# Fitting a nanobody to Trafficking protein particle complex subunit 2-like protein

The surface this nanobody covers centres on a strand with exposed aromatic side chains, followed by a short loop and flanked by helices carrying charged residues. It belongs to Trafficking protein particle complex subunit 2-like protein from Pancrustacea. All structures and outcomes here are model predictions, not experimental measurements.

Target sequence: MVVCIAVVGKDNSPQFIWVANPELELQFHYKIHTSLDIIEEKLCNTGSSEVKKLYLGLLHSTEEYKIYGYATNTKIKLIIIVRTSNVALRDSDVHSMFKKLHKSYVDVVSNPFYIPGDPLVSK

Starting nanobody: QVQLQESGGGLVQPGGSLRLSCAASGFNIDNYIMSWVRQAPGEGREWVSRILFQLDLIYYADSVKGRFTIARDNVKNTLYLLMDSLKSDDTAVYYCARSDPYYGGRRSPYYWGQGTQVTVSS

Predicted complex (target, then binder):
């Protein structure tokens, strides 16, 4: 029950956003923006050896949603938002989703016609 | 170029089933957000289901959850909507749509099919 996924470039420009319910897109765009601040804080707070670790884990939790983060060495940030009520979803499941998302990103940017900053579906 | 062609609509009795098809050309449906959207007479559009097959991301509206299933045939590049336990409230024109999973405050243009009529009536 993933409700939102985002891939955000190093300049914090969005490259891919999926919101499960389109009626909630604006709400989740706000949540993505605030999550970027948390990711930047974690990357800046001298967890240099930890910062090379791609999976940042749970960034924030509310009564409705859990927000997870992932950052690449190239400063691409990935965000996954799930419902808090999804008790079957374990931390390892979210980590696996990030790996799959990151692989999809790499596959797109490896396309010889891809221009940095382009949408991830331009192939 | 990008083309979406829906079929499979028709008249069905309450409790019945239908399978809608959306044949896509000019792109691979696995790489895009694919949607089924319906519009009843005099109503706004309702998002029925959305999927990005590449990442196994699926959404169903509460009104259809448990009754409708979005699916595809990769060889035919065709999106399906499997509709079971149909109700009169499901009567609408059903559209297949493609959008990019891209953000920019303005989404990329949706590509729409022509629509297929589903009528649930006794």
């Amino acid at each position: 029950m993933v409700v939102c996924i985002a891939v955000v470039g190093k300049d914090n420009s969005p490259q891919f956003i999926w919101v499960a319910n389109p009626e909630l897109e604006l709400q989740f765009h706000y949540k993505i923006h605030t999550s970027l601040d948390i990711i930047e804080e974690k990357l800046c707070n001298t967890g240099s050896s930890e910062v090379k670790k791609l999976y940042l884990g749970l960034l924030h939790s509310t009564e409705e949603y859990k927000i997870y983060g992932y950052a690449t060495n190239t400063k691409i940030k990935l965000i996954i938002i799930v419902r808090t009520s999804n008790v079957a979803l374990r931390d390892s499941d979210v980590h696996s989703m990030f790996k799959k998302l990151h692989k999809s990103y790499v596959d797109v940017v490896s396309n010889p016609f891809y221009i940095p900053g382009d949408p991830l579906v331009s192939k | 170029q990008v083309q979406l062609q829906e079929s499979g609509g028709g008249l069905v009795q309450p409790g019945g089933s239908l399978r809608l098809s959306c044949a896509a050309s000019g792109f691979n449906i696995d790489n895009y957000i694919m949607s089924w959207v319906r519009q009843a007479p005099g109503e706004g559009r309702e998002w029925v289901s959305r999927i990005l097959f590449q990442l196994d991301l699926i959404y169903y509206a509460d009104s259809v959850k448990g009754r409708f299933t979005i699916a595809r045939d990769n060889v035919k590049n065709t999106l399906y909507l499997l509709m079971d336990s149909l109700k009169s409230d499901d009567t609408a024109v059903y559209y297949c749509a493609r959008s990019d999973p891209y953000y920019g405050g303005r989404r990329s243009p949706y590509y729409w099919g022509q629509g297929t009529q589903v009528t649930v009536s006794s």

Numbering is sequential along each chain and follows no antibody scheme. At the start, binder I33, L52, L55, L57 and P101 cover the region around target F16 and W18, while binder W47, R50 and Y59 gather at target P22 in the loop. Salt bridges join binder D56 to target K100 and binder R107 to target E25.

Every edit is to the binder. Each trial is built on and compared with the reference, meaning the best design so far. Because edits come in pairs, an outcome belongs to the pair.

## The aromatic strand and the adjoining loop

Trial 1 makes L55I/P101G and gives a large predicted loss. Both original side chains rest against target F16, and the variant cannot be placed reliably, so it has no new contacts to read. Isoleucine branches closer to the backbone than leucine, while glycine removes proline's ring and frees the chain. Together they may undermine the cover over F16.

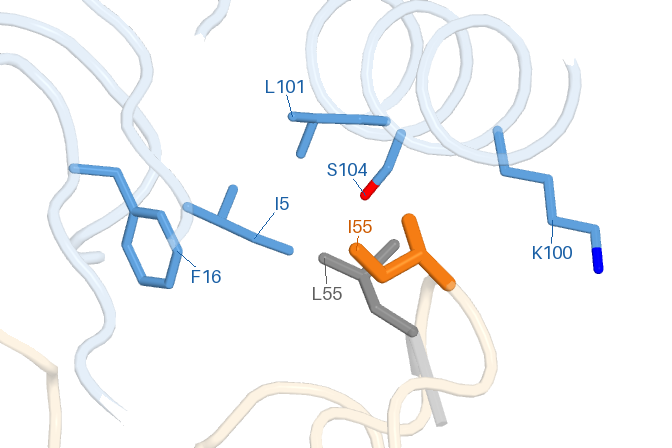
L55I near target I5, F16, K100 and L101, with the old side chain in gray, the new one in orange and target residues in blue. These views use one predicted model apiece and draw its polar contacts as dashes; the text counts only contacts that most of the models share.

Trial 2, Y59W/Y103K, scores above the starting design. Binder W59 meets the same loop residues as the tyrosine, target A20, N21 and P22, but offers them a broader ring. Binder Y103 only grazes target P14 and Q15, and the lysine makes no lasting contact.

Elsewhere, binder I33 gains target F16 and binder Y102 gains a hydrogen bond to target H29, while binder L55 leaves F16 and the D56 salt bridge opens. Better coverage of the loop is a plausible reason for the gain, though K103 could act indirectly through CDR3. Both edits are carried into the new reference.

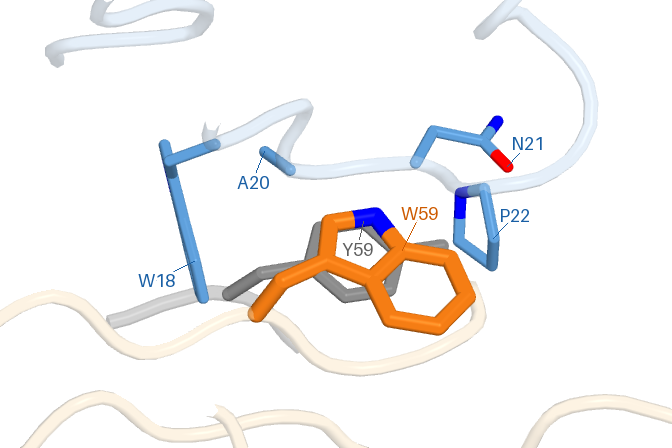
Y59W beside target W18, A20, N21 and P22.

## CDR1 and CDR2 between strand and helix

With Y32L/L55I in trial 3, predicted binding is reduced. Binder Y32 lies against target P119, a contact that leucine does not maintain. Binder L55 touches target K100, and I55 adds target I5 and L101 as the pose shifts and binder Q54 reaches target S104. These additions may not make up for losing the aromatic ring against proline, often a favorable pairing.

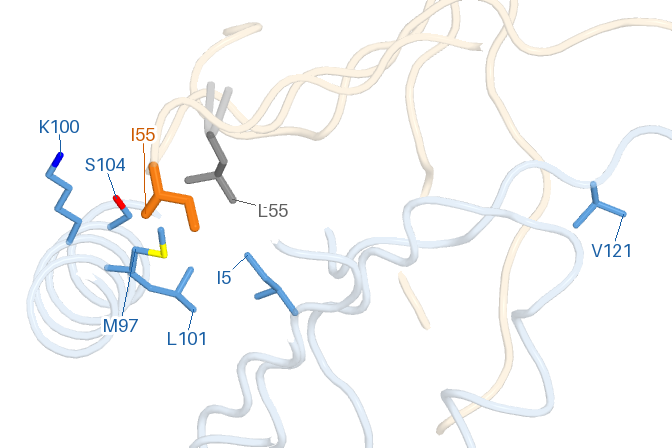
L55I among target I5, M97, K100, L101 and S104.

Trial 4 combines L55I/W59Y and scores far below the reference. The edits alter the contact with target K100 and return the smaller ring to the target's A20 to P22 loop, and no dependable pose emerges. Tyrosine fits that loop in the starting design, so its return alone is an incomplete explanation.

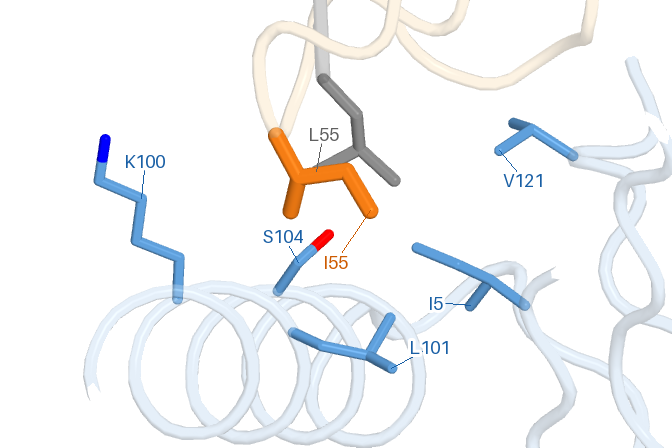
L55I with target I5, K100, L101, S104 and V121.

In trial 5, R50L/L57W brings a large predicted loss. In the reference, binder R50 lies along target W18 and P22 and hydrogen bonds to the backbone of V19, while binder L57 sits against target V2, I5 and W18. The variant's placement is uncertain. Leucine cannot supply arginine's side-chain hydrogen bond, and tryptophan may be too bulky for the space at 57.

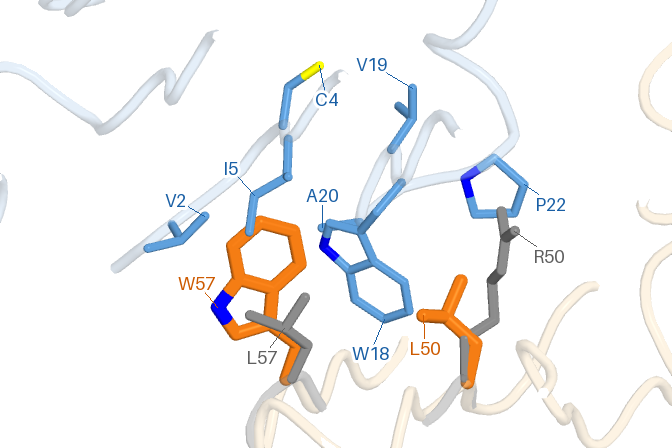
R50L/L57W laid onto the earlier design's pose, near target V2, I5, W18, V19 and P22.

L52M/L55I, in trial 6, scores below the reference. Binder L52 spans target F16 and W18, whereas methionine keeps only F16. Binder I55 adds target L101 to its K100 contact, and the D56 salt bridge returns, but binder Y102 loses its hydrogen bond to target H29. Thinner coverage of W18 may matter more than the extra contacts on the helix.

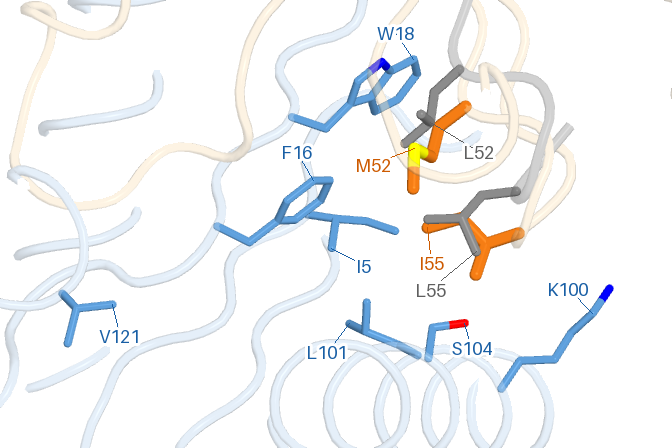
L52M/L55I beside target F16, W18, K100 and L101.

Trial 7 makes I33L/L52V, and predicted binding is sharply reduced. Each original residue touches both target F16 and W18, and the variant finds no convincing pose. The edits keep the patch hydrophobic but move a branch at 33 and shorten the side chain at 52, which suggests that these target rings need a matching shape as well as a nonpolar partner.

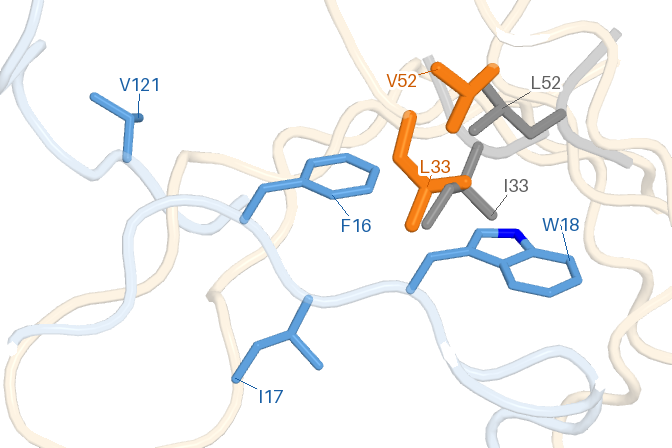
I33L/L52V around target F16, I17, W18 and V121.

For trial 8, I33L/Y110N, the result is a large predicted loss. Binder I33 sits on target F16 and W18, while binder Y110 only skims target E25. The variant's contacts cannot be assigned. Another loss involving I33L casts suspicion on that edit, although replacing the aromatic ring at 110 could also disturb the base of CDR3.

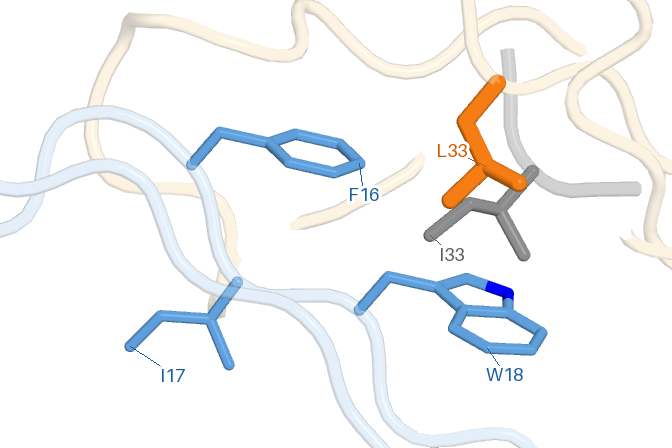
I33L next to target F16, I17 and W18.

## Hydrogen bonds and packing beside the strand

Trial 9 introduces L57W/Y102F and scores far below the reference. Binder Y102 contacts target P14, I17 and H29 and hydrogen bonds to E25 and H29. Phenylalanine keeps the ring but lacks the hydroxyl, while W57 again adds bulk where leucine meets target V2, I5 and W18. Without a trustworthy pose, either edit could be responsible.

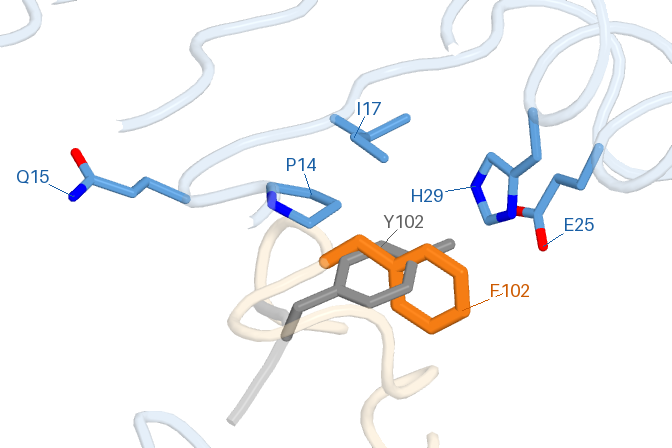
Y102F near target P14, Q15, I17, E25 and H29.

R50I/L55V in trial 10 greatly reduces predicted binding. Isoleucine cannot reproduce the arginine's hydrogen bond to the target V19 backbone, and valine has less reach toward target K100 than leucine. No reliable complex is modelled. As in trial 5, the result is consistent with position 50 needing a long side chain with a polar tip.

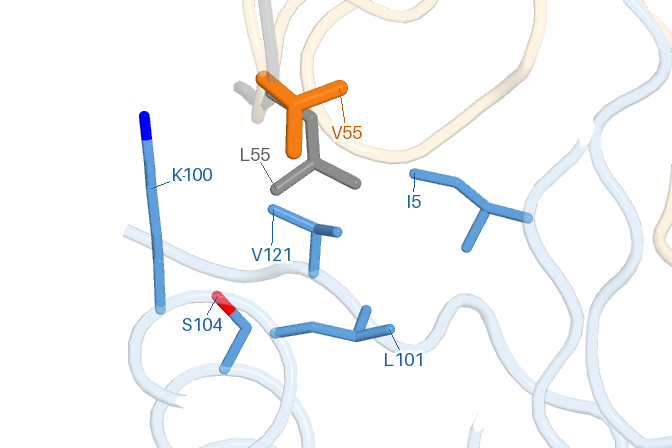
L55V laid onto the earlier design's pose, near target I5, K100, L101 and S104.

## The strand and the target's C-terminal loop

Trial 11, W59Y/P101L, gives a predicted loss. Binder Y59 retains target A20 and N21 but loses P22. Binder P101 has only a glancing contact with target Q15 in the reference, and leucine reaches target F16 and P119. The pose shifts, and binder Y102 loses both its packing and its hydrogen bond with target H29. The new hydrophobic contacts seem not to repay what is lost.

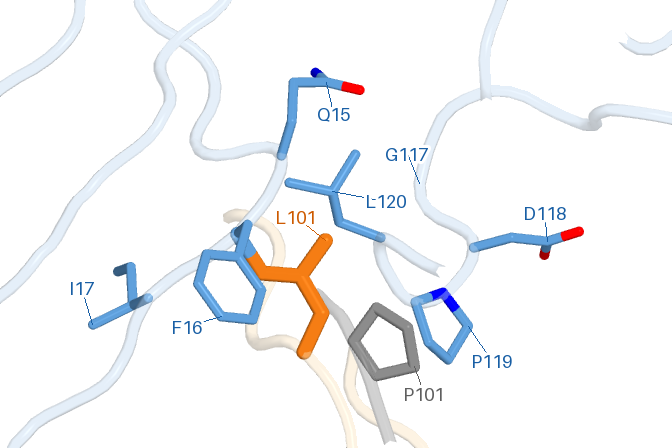
P101L among target Q15, F16, I17 and P119.

With I33V/P101Y, trial 12 scores far below the reference. The shorter V33 keeps target W18 but gives up F16, which binder Y101 now touches. As the binder moves, D56 regains its salt bridge to target K100 and Y102 loses its hydrogen bond to target H29. Reaching F16 from CDR3 may be a poor substitute for reaching it from position 33, though the contacts do not explain so large a drop.

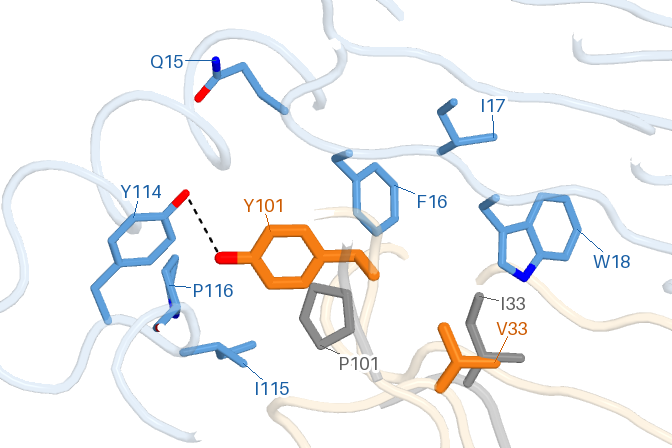
I33V/P101Y with target Q15, F16, I17 and W18.

Trial 13 makes N31M/W59L, a large predicted loss. Binder N31 only brushes the end of the target chain, V121 to K123, whereas binder W59 covers target A20, N21 and P22. The variant has no well-defined position on the target. Removing the flat aromatic face from that loop is the likelier cause, but an effect of methionine cannot be excluded.

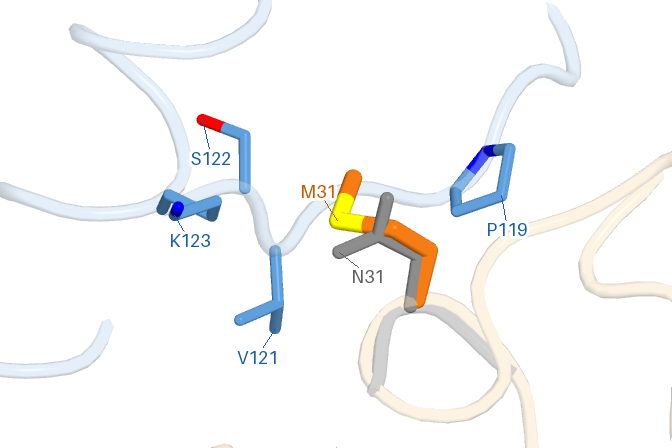
N31M laid onto the earlier design's pose, beside target P119, V121, S122 and K123.

## CDR2 and CDR3 on either side of the strand

In trial 14, L57T/G105R leaves predicted binding much reduced. Threonine puts a smaller, polar side chain where leucine meets target V2, I5 and W18. Binder G105 has little contact with target P14, but arginine there adds bulk and charge and may restrict the bend of CDR3. The modelled pose is too uncertain to distinguish these effects.

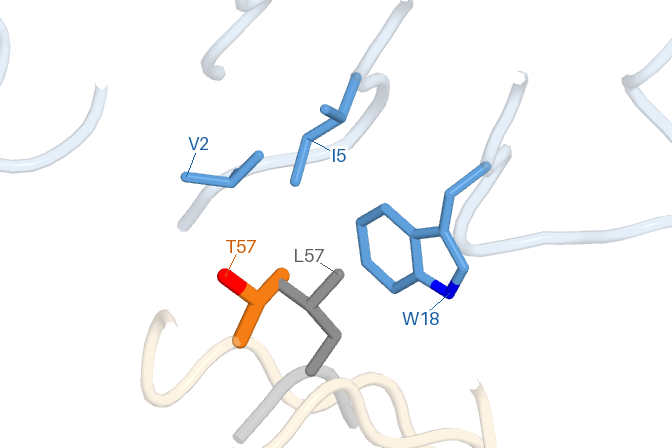
L57T beside target V2, I5 and W18.

Trial 15 applies L55I/P101G to the current reference and scores far below it. Binder I55 touches target L101 as well as K100, and position 101 exchanges a faint contact with target Q15 for one with I17. In the shifted pose, binder Y102 leans on target E25 but loses its hydrogen bond to H29. This pair loses in both backgrounds, perhaps partly because glycine loosens CDR3.

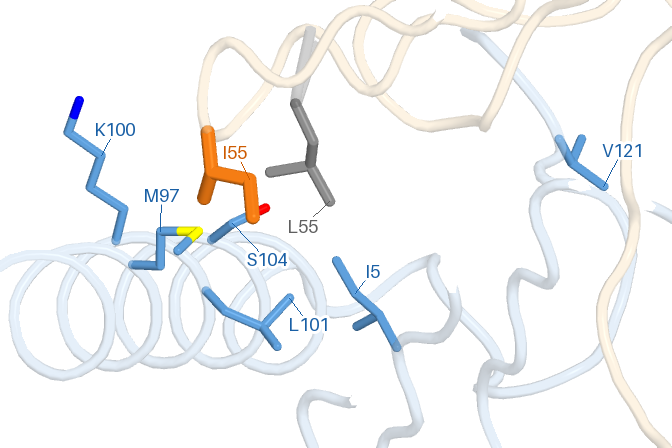
L55I near target I5, M97, K100, L101 and V121.

Trial 16 makes I51A/R107L, and predicted binding is improved. Position 51 stays at the fringe of target W18. At 107, the salt bridge with target E25 gives way to a backbone hydrogen bond with the same residue. The pose shifts, restoring the salt bridge between binder D56 and target K100, and binder Y102 leaves target I17 and H29 to lie against Q15, F16 and P119.

The hydrogen bond to H29 is therefore dispensable, even though it also disappears in several losing trials. The gain may come from reseating the whole binder, and the local contacts do not show which edit drives it. Both are kept in the new reference.

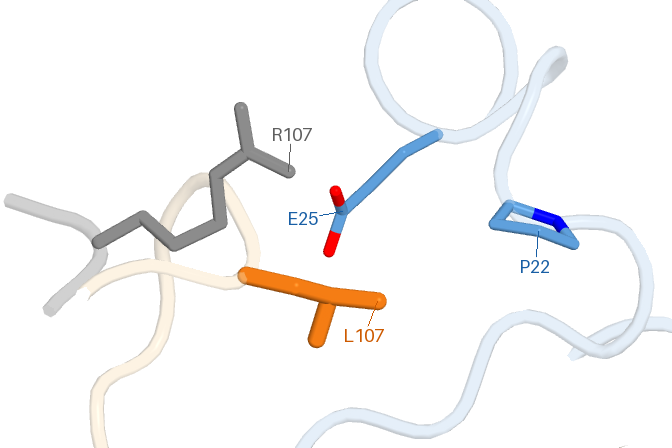
R107L near target P22 and E25, with the old binder laid onto the new pose.

Trial 17, L52Y/Y102W, brings a predicted gain. Binder Y52 preserves the leucine's contacts with target F16 and W18, now with an aromatic ring. Binder W102 keeps target Q15 and F16 and trades P119 for Y105 and V108 on the helix, while binder R50 adds a hydrogen bond to the target A20 backbone. The larger rings plausibly fill this surface more completely, and both edits are carried forward.

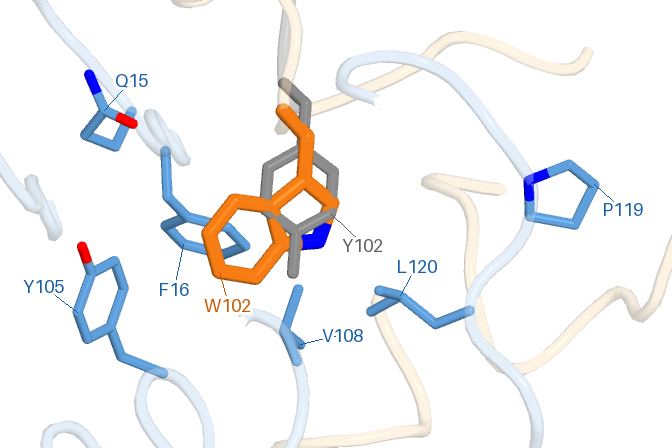
Y102W among target Q15, F16, Y105, V108 and P119.

## The interface as a whole

The best design is the one from trial 17, carrying I51A/L52Y/Y59W/Y102W/Y103K/R107L. It scores far above the start, although its interface is predicted with only moderate confidence.

Final nanobody: QVQLQESGGGLVQPGGSLRLSCAASGFNIDNYIMSWVRQAPGEGREWVSRAYFQLDLIWYADSVKGRFTIARDNVKNTLYLLMDSLKSDDTAVYYCARSDPWKGGRLSPYYWGQGTQVTVSS

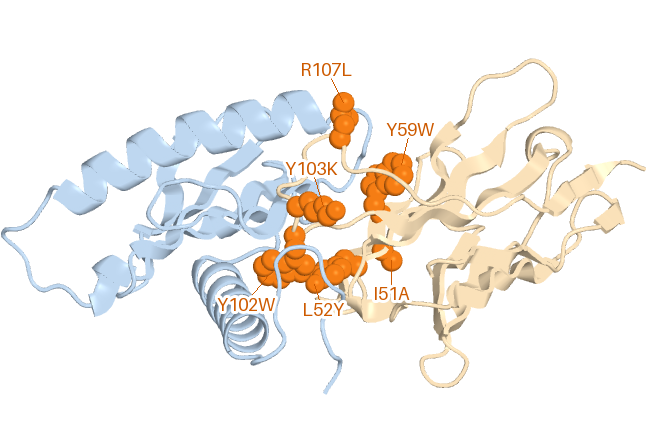
The whole final complex, with the target in pale blue, the binder in pale orange and side chains that differ from the start as orange spheres.

The predictions favor a closely fitted hydrophobic cover over target F16 and W18, supplied by binder I33, Y52, L55, L57 and P101, with P101 also making a backbone hydrogen bond to target I17. On the flanks they favor broad aromatic rings: binder W59 on the target's A20 to P22 loop, and binder W102 reaching from target F16 to Y105 and V108.

The favored polar anchor is arginine at binder position 50, which in the final model bonds to the backbone of target V19 and A20 and forms a salt bridge with E25. Binder D56 pairs with target K100, but that bridge also appears in losing variants and is a poor guide by itself.

Since no edit is tested alone, the cautions are provisional. The predictions disfavor pairs that put beta-branched residues at binder position 55, tryptophan or threonine at 57, aliphatic residues at 50, leucine or valine at 33, or a smaller side chain at 59, as well as those that replace P101. They favor keeping those shapes intact while offering larger aromatic surfaces at 52, 59 and 102.